# Recognising a helix and strand surface on a bacterial glyoxalase

The site on this bacterial glyoxalase posed a problem of mixed chemistry. Leucines lay among lysines, arginines, glutamines and aspartates, spread over a helix and neighbouring strands and loops. A binder had to cover the nonpolar groups without leaving the polar ones stripped of water and unpartnered.

Target sequence: MGFEGWKALKTGARSVTDQCQDALPRPVLSSTSAQLFVADIGASCDFFAAKLGFTVDFVYGDPPFYGQVIRDKARLGLRMVCEPVFVGDIRKREHLLSASITVDTADEIKQLFLSFQAKGVPFHQALRKEPWGARNFIVLDPDGNLILFAGPAD

Starting minibinder, 65 residues: GREYEPDEGEKESWEDMVEFAKEKGLLDQYLANLKANPDKLEAVIDYLEENGSRILEEVRRRLKQ

Structure prediction before any mutation:
Amino acid sequence: MGFEGWKALKTGARSVTDQCQDALPRPVLSSTSAQLFVADIGASCDFFAAKLGFTVDFVYGDPPFYGQVIRDKARLGLRMVCEPVFVGDIRKREHLLSASITVDTADEIKQLFLSFQAKGVPFHQALRKEPWGARNFIVLDPDGNLILFAGPAD
Amino acid sequence: GREYEPDEGEKESWEDMVEFAKEKGLLDQYLANLKANPDKLEAVIDYLEENGSRILEEVRRRLKQ
């Protein structure tokens, strides 16, 4: 129902439109999350928890076909697939990011990189400084998903 | 994949990472991880030499241990 449908309703209830404009705040989009395609929910949960320090929020299904991992404000969905979603090596070759995660400070992005490196995390891209003042690296998960982690350079 | 060929953005992070790792007491661990890729360790050392980085002596001392 568009605003024109709202006007049609307004002919019979004009104060409703005015009350909505006066009384109700604009809807706020509170969050977004990426979904990663994975072959094995359990293996992905183990990777994100043991290597990247996420917590498994939930796993759904018997056998499992969906799950969610969280760390602080970062949330990722895990969607099981029975066969490869992407043809060949296009994700790696074209640097197709599945998710982007931000930290607030230069110290945090550097510390995060060191901690992941110590855990033996595979990297598609090592920590680098970008010309526009960011530092980032890209993690490779067990299924070939590329996950960017970014923060300020300084 | 390809031979190890870091771009300038990656190279620019190396001195800062060595300094940061030393500050946090993680320099030995960072260097140990770099040793797992000798080409990368050598590239980091060469970069520190080319830029006259003062931290190079600390890096060399830790690698001898």

All structures and outcomes described here were computed, and none was measured.

In the starting model, the binder's first helix lay across the target from Asp107 and Leu114 to Lys129 and Arg135, while its second helix met Leu114, Gln117 and Ala118. Residues numbered above 100 belong to the target throughout, and the rest to the binder. In each trial, a script made substitutions in the best design so far, called the parent sequence.

## The contacts around target Leu114

In trial 1, the predicted effect of p.Tyr30Phe on binding was negative. Tyr30, in the binder's second helix, had rested against target Leu114 and Gln117, and the variant could not be placed reliably. Since phenylalanine lacks only the hydroxyl, that group may have suited this partly polar surface.

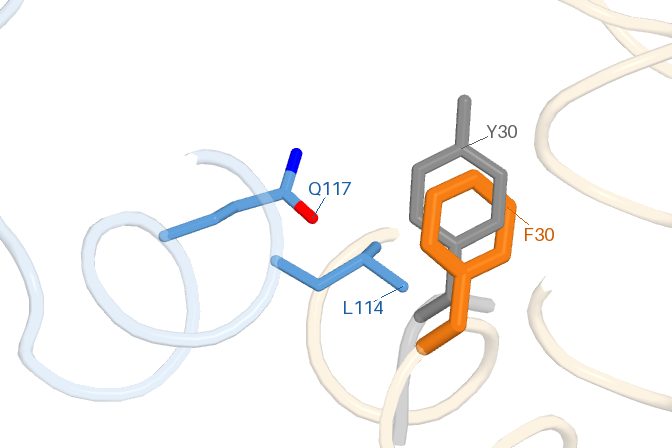
The p.Tyr30Phe substitution beside target Leu114 and Gln117, with the old side chain gray, the new one orange and target residues blue. Throughout, dashed lines are the polar contacts of just the one model drawn; the text counts only contacts that most of the models share.

In trial 2, the binder bearing p.Ala21Met + p.Leu34Gly was predicted to engage the target less tightly than the parent sequence did. Ala21 in the first helix had grazed Leu114, and Leu34 in the second had grazed Gln117. No dependable complex emerged. Methionine might have crowded the interface, or glycine loosened its helix.

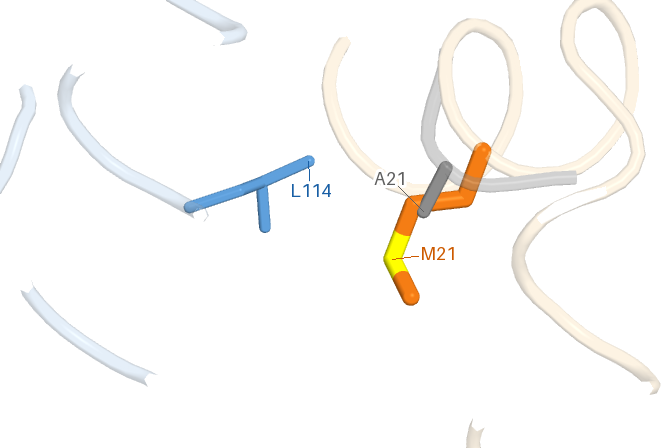
The p.Ala21Met substitution beside target Leu114.

## The first helix opposite target Lys110 and Arg135

With p.Asp16Glu + p.Phe20Glu in trial 3, binding was expected to be poorer. Asp16 had formed a salt bridge with target Arg135, while Phe20 had covered Asp107, Lys110, Gln111 and Leu114. The variant's position was uncertain. Trading an aromatic ring for a carboxylate near Asp107 was a plausible cost, though it was not tested alone.

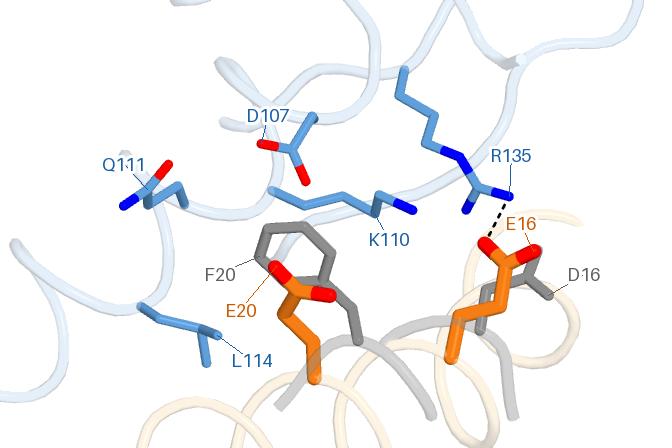
The p.Asp16Glu + p.Phe20Glu substitutions with target Asp107, Lys110, Gln111, Leu114 and Arg135.

For p.Trp14Phe + p.Asp16Glu in trial 4, predicted affinity was much higher, and the variant became the parent sequence. Neither ring at position 14 touched the target consistently. Glu16, a methylene longer than aspartate, exchanged the Arg135 bridge for packing and a salt bridge with Lys110. Elsewhere, Glu10 gained a hydrogen bond to the Ala126 backbone and contact with Arg128, and Ser13 settled against Leu127. The helix appeared better seated, but this trial could not apportion the credit.

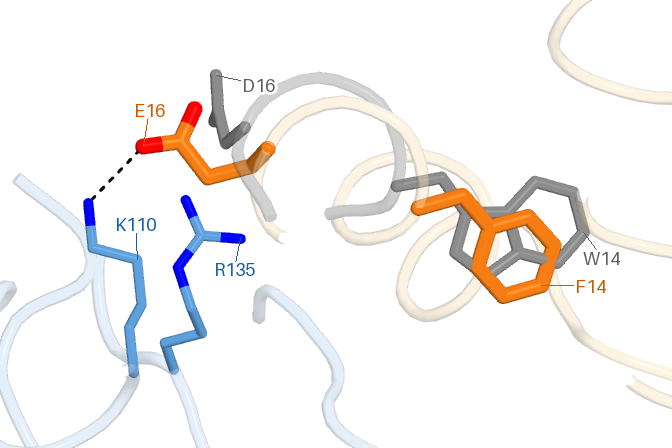
The p.Trp14Phe + p.Asp16Glu substitutions with target Lys110 and Arg135.

When edited by p.Glu16Asp in trial 5, the binder was predicted to bind less strongly. Aspartate returned to Arg135 and gave up Lys110, while Glu10 and Ser13 lost their hydrogen bonds to the target backbone. Because Phe14 remained, this reversal isolated a benefit of glutamate, probably its reach, as the charge was unchanged.

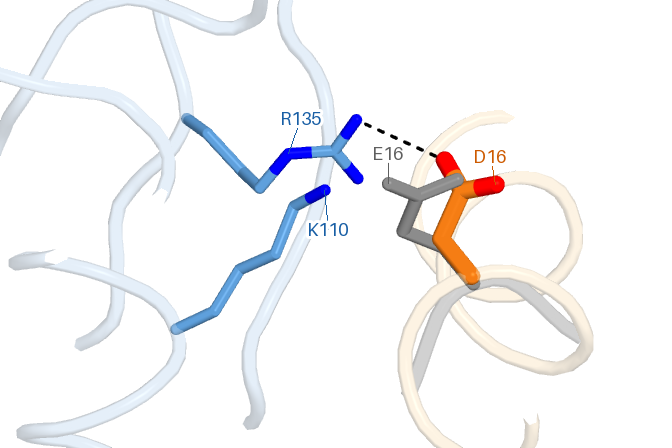
The p.Glu16Asp substitution with target Lys110 and Arg135.

## The start of the first helix and the rim

The p.Glu8Asn + p.Leu34Val variant of trial 6 was expected to bind far less tightly than the parent sequence. Glu8 had made no lasting target contact, Leu34 had only brushed Gln117, and the variant found no reliable placement. Those contacts did not explain so large a loss, although both new residues generally favor helices less than the old ones.

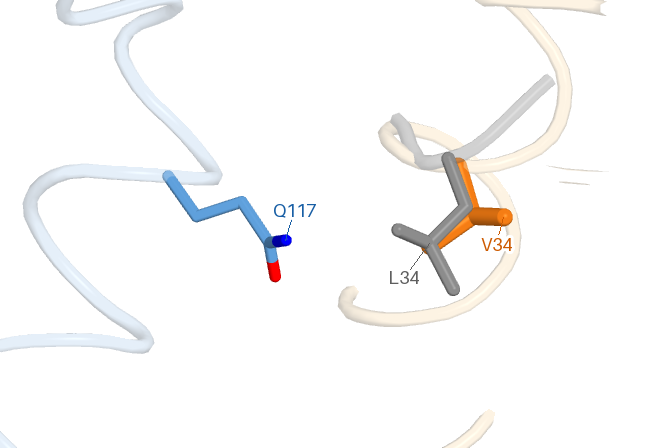
The p.Leu34Val substitution beside target Gln117.

In trial 7, the computed effect of p.Gly9Ala + p.Lys22Leu was strongly negative. Gly9 had shared a backbone-to-backbone hydrogen bond with target Lys129, whereas Lys22, further along the helix, had no regular target partner. The new complex was poorly defined. An added methyl group might have obstructed the close approach of the backbones, but a cost from Leu22 could not be excluded.

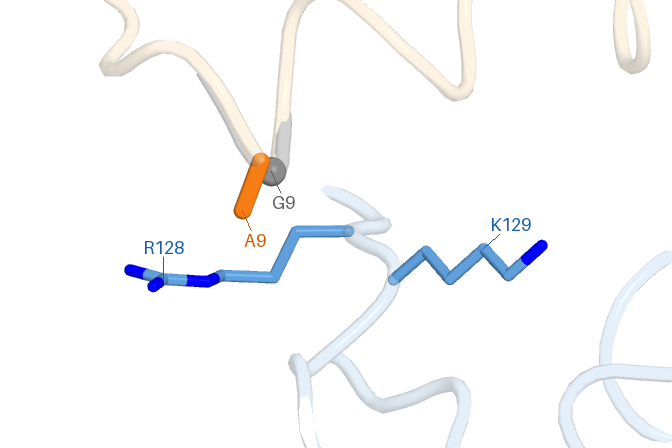
The p.Gly9Ala substitution beside target Arg128 and Lys129.

## The aromatic positions and the acidic end of the first helix

In trial 8, the binder bearing p.Phe20Tyr was predicted to engage the target about as tightly as the parent sequence, which was retained. Tyrosine preserved the ring's packing and added hydrogen bonds to the side chain and backbone of Asp107. Tyr30 gained a backbone hydrogen bond with Gln117, and Glu16 reached Arg135 but also approached the like-charged Asp154, while Ser13 lost its bond to Arg135. Gains and costs may have cancelled.

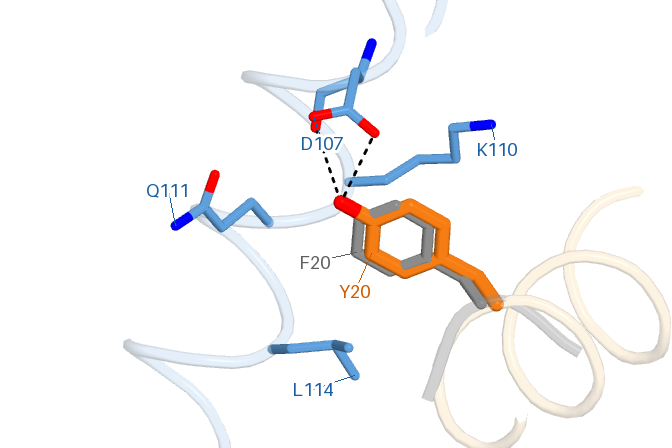
The p.Phe20Tyr substitution with target Asp107, Lys110, Gln111 and Leu114.

With p.Tyr30Glu in trial 9, binding was expected to be poorer. Glutamate formed a hydrogen bond with Gln117 but surrendered the ring's packing against that residue and Leu114, and binder Met17 lost contact with Phe113. The polar bond apparently did not repay the lost nonpolar contact.

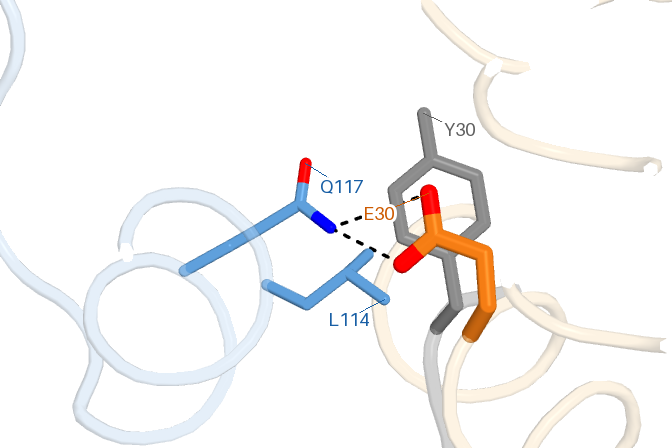
The p.Tyr30Glu substitution beside target Leu114 and Gln117.

For p.Glu8Gln in trial 10, computed affinity was lower. Neither residue held a steady target contact, so the interface offered no direct explanation. A negative charge here might have stabilised the helix's amino end or attracted the basic target strand from a distance, consistent with the earlier variant carrying Asn8.

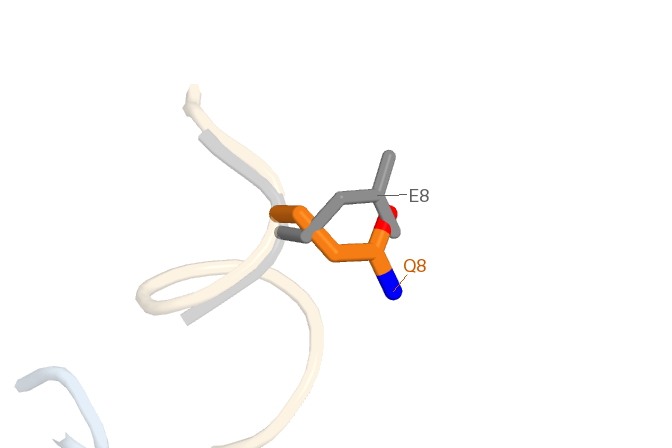
The p.Glu8Gln substitution, with no target residue near enough to be drawn.

When edited by p.Phe20Asp + p.Tyr30Gly in trial 11, the binder was predicted to bind much less strongly. Both rings that had flanked target Leu114 were gone, and no trustworthy arrangement of the chains remained. Lost packing and an acid near Asp107 were likely causes, but their shares were unknown.

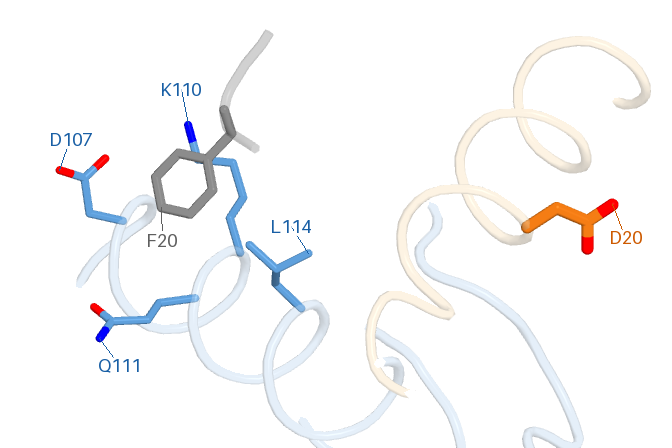
The p.Phe20Asp substitution, laid onto the earlier design's pose, with target Asp107, Lys110, Gln111 and Leu114.

The p.Gly9Ala + p.Phe20Asp variant of trial 12 was expected to bind far less tightly than the parent sequence. It altered both the residue bonded to the Lys129 backbone and the ring covering the target helix, and it could not be positioned with confidence. Each substitution had appeared in another large loss, but neither was tried alone.

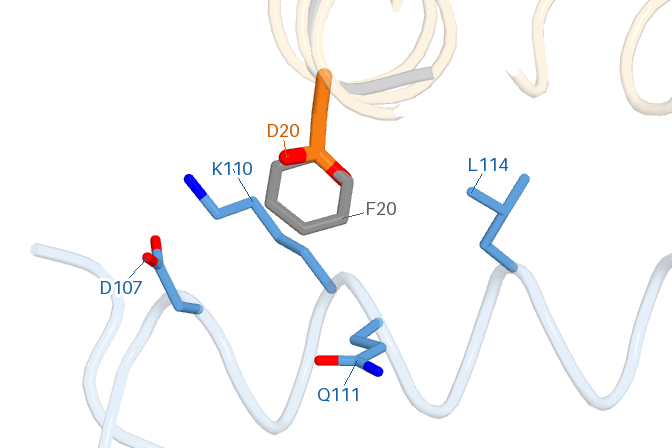
The p.Phe20Asp substitution, superimposed on the earlier design's pose, near target Asp107, Lys110, Gln111 and Leu114.

## Along the target strand at Arg128 and Lys129

In trial 13, the predicted effect of p.Glu10Arg was strongly negative. Glu10 had hydrogen-bonded to the Ala126 backbone and lain against Arg128, whereas the variant had no well-defined binding position. Arginine presumably could not replace the carboxylate as an acceptor, and it brought positive charge to an already basic strand.

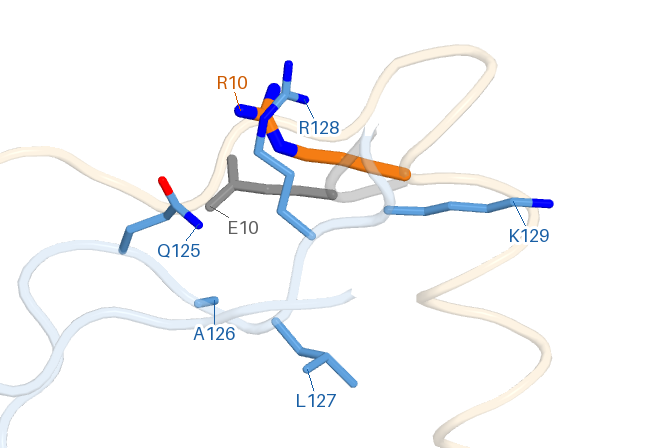
The p.Glu10Arg substitution, laid onto the earlier design's pose, with target Gln125, Ala126, Leu127, Arg128 and Lys129.

In trial 14, the binder bearing p.Ser13Val was predicted to engage the target more tightly than the parent sequence, and replaced it. Serine had touched Leu127 and hydrogen-bonded to Arg135 and the Lys129 backbone. Valine instead leaned on Arg128 and Lys129, whose long side chains offer hydrocarbon surface as well as charge. Glu12 gained contact with Lys129, and Glu16 added a bridge to Arg135 while nearing Asp154. These changes apparently outweighed the loss of Glu10's contacts and of Met17's packing against Phe113.

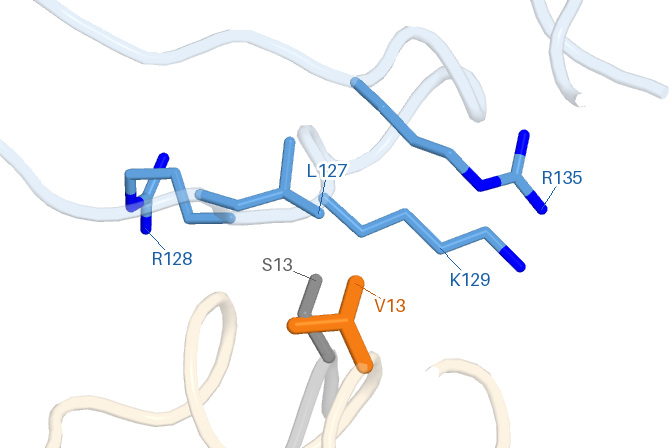
The p.Ser13Val substitution with target Leu127, Arg128, Lys129 and Arg135.

With p.Glu12Leu in trial 15, binding was expected to be comparable, and the parent sequence stood. Leucine lay against Lys129 as glutamate had, suggesting that this first-helix contact depended little on charge.

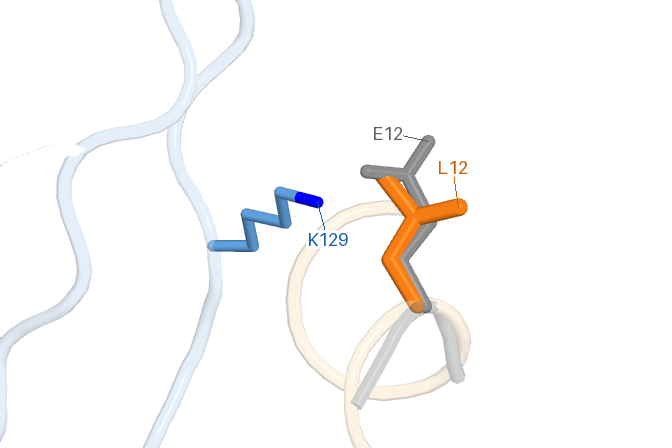
The p.Glu12Leu substitution beside target Lys129.

For p.Val13Met + p.Leu26Glu in trial 16, modelled affinity was higher, and both substitutions were carried forward. The longer, flexible methionine kept valine's contacts and extended to Lys110, Leu127 and Arg135. Glu16 gained a salt bridge with Lys129 as Glu12 drew away from it. Position 26, in the second helix, only skimmed Leu114 before and after. The contacts pointed to methionine as the likelier contributor, although no variant isolated it.

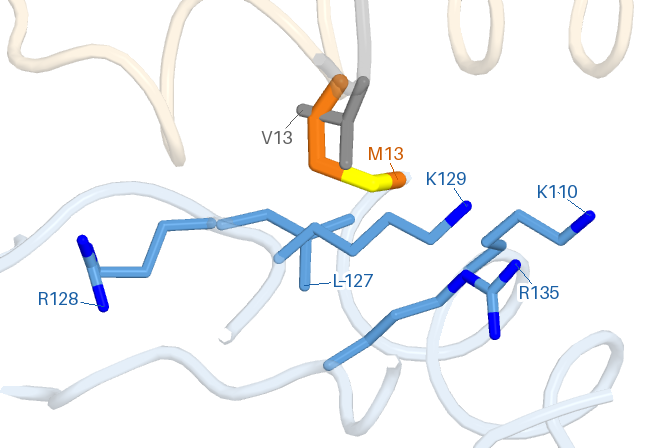
The p.Val13Met substitution with target Lys110, Leu127, Arg128, Lys129 and Arg135.

When edited by p.Glu12Trp + p.Tyr30Met in trial 17, the binder was predicted to bind less strongly. Tryptophan spread over Lys129, Glu130 and Pro131, where glutamate had scarcely reached Lys129. Met30 retained Leu114 but lost Gln117. Either the added surface failed to offset the loss of tyrosine, or the bulky indole carried a cost of its own.

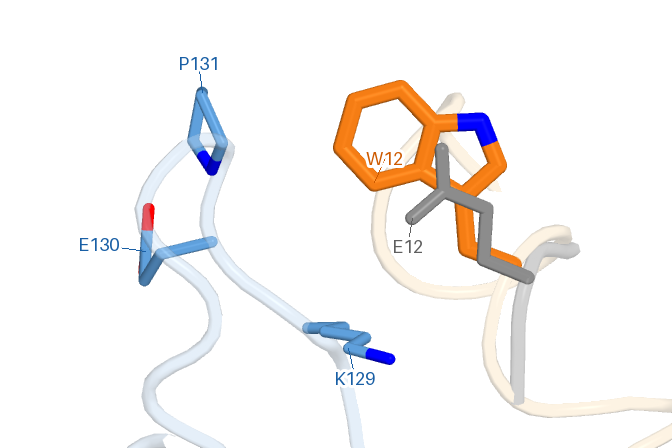
The p.Glu12Trp substitution with target Lys129, Glu130 and Pro131.

## The second and third helices near target Gln117

The p.Lys40Glu variant of trial 18 was expected to bind more tightly than the parent sequence, and took its place. Lys40, in the third helix, had lightly touched Phe113 and Ala126, and Glu40 merely brushed Gln117. Elsewhere, Glu10 regained its bond to Ala126, Lys24 formed a salt bridge with Asp107, and Asn33 bonded to the Leu114 backbone. Phe20 lost its packing with Leu114, as did Tyr30 with Gln117. The benefit seemed indirect, perhaps reflecting a better charge match with a largely basic site.

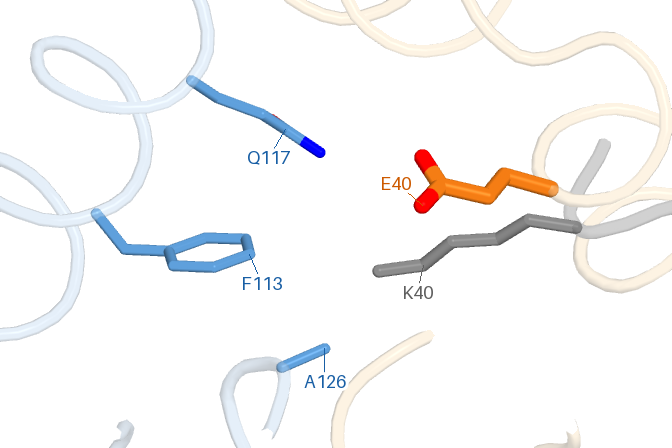
The p.Lys40Glu substitution with target Phe113, Gln117 and Ala126.

In trial 19, the computed effect of p.Gln29Arg + p.Tyr30Phe was negative. Arg29 rested on Ala118, which glutamine had only grazed. Phe30 covered Gln117 as well as Leu114, and Phe20 regained Leu114. However, the Lys24 salt bridge disappeared, along with Asn33's hydrogen bonds to Leu114 and Gln117. The extra packing apparently did not compensate. The result agreed with trial 1, though the added positive charge might also have contributed.

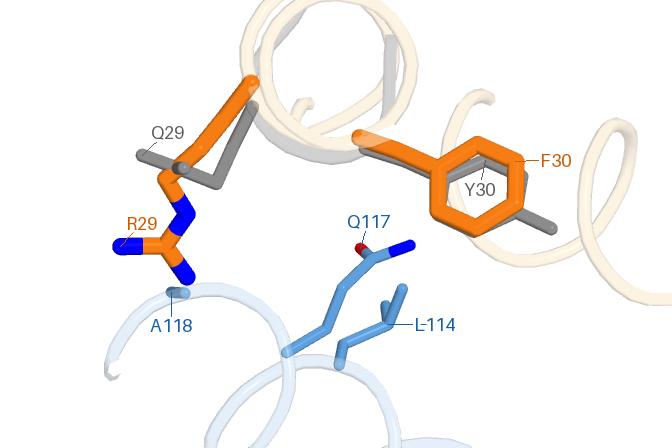
The p.Gln29Arg + p.Tyr30Phe substitutions with target Leu114, Gln117 and Ala118.

## The interface as a whole

The best design came from trial 18 and was predicted to bind far better than the start, with a confidently modelled interface. It carried p.Ser13Met + p.Trp14Phe + p.Asp16Glu + p.Leu26Glu + p.Lys40Glu.

Final sequence: GREYEPDEGEKEMFEEMVEFAKEKGELDQYLANLKANPDELEAVIDYLEENGSRILEEVRRRLKQ

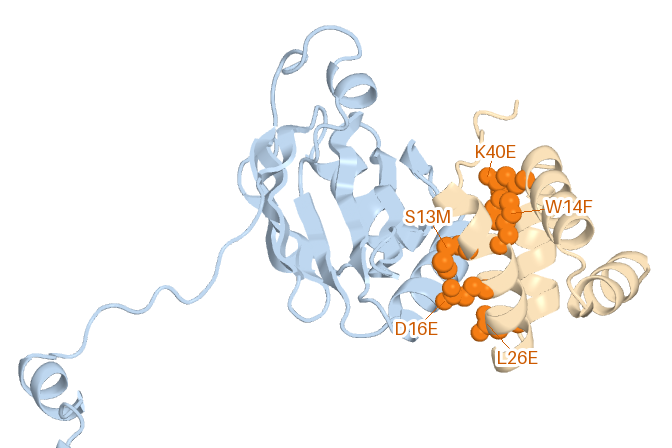
The whole final complex, with the target pale blue, the binder pale orange and side chains that differ from the start as orange spheres.

The predictions favored a first helix that combined acids with nonpolar packing. Asp7 paired with target Arg128, Glu10 bonded to the Ala126 backbone, and Gly9 met the backbone of Lys129. Position 16 did better with glutamate than aspartate, ultimately bridging Lys110, Lys129 and Arg135. Position 13 favored a nonpolar side chain against the stems of the basic residues, with methionine in the best design, while Met17 covered Lys110, Leu114 and Leu127.

Against the target helix, the models favored phenylalanine or tyrosine at position 20 and tyrosine at 30, supported by polar contacts from Lys24 and Asn33. They also preferred glutamate at positions 8 and 40, despite little direct contact. They disfavored arginine at 10 and every tested replacement of Tyr30. Variants with an acid at 20, alanine at 9 or a smaller residue at 34 also fared worse, although those warnings came only from paired substitutions.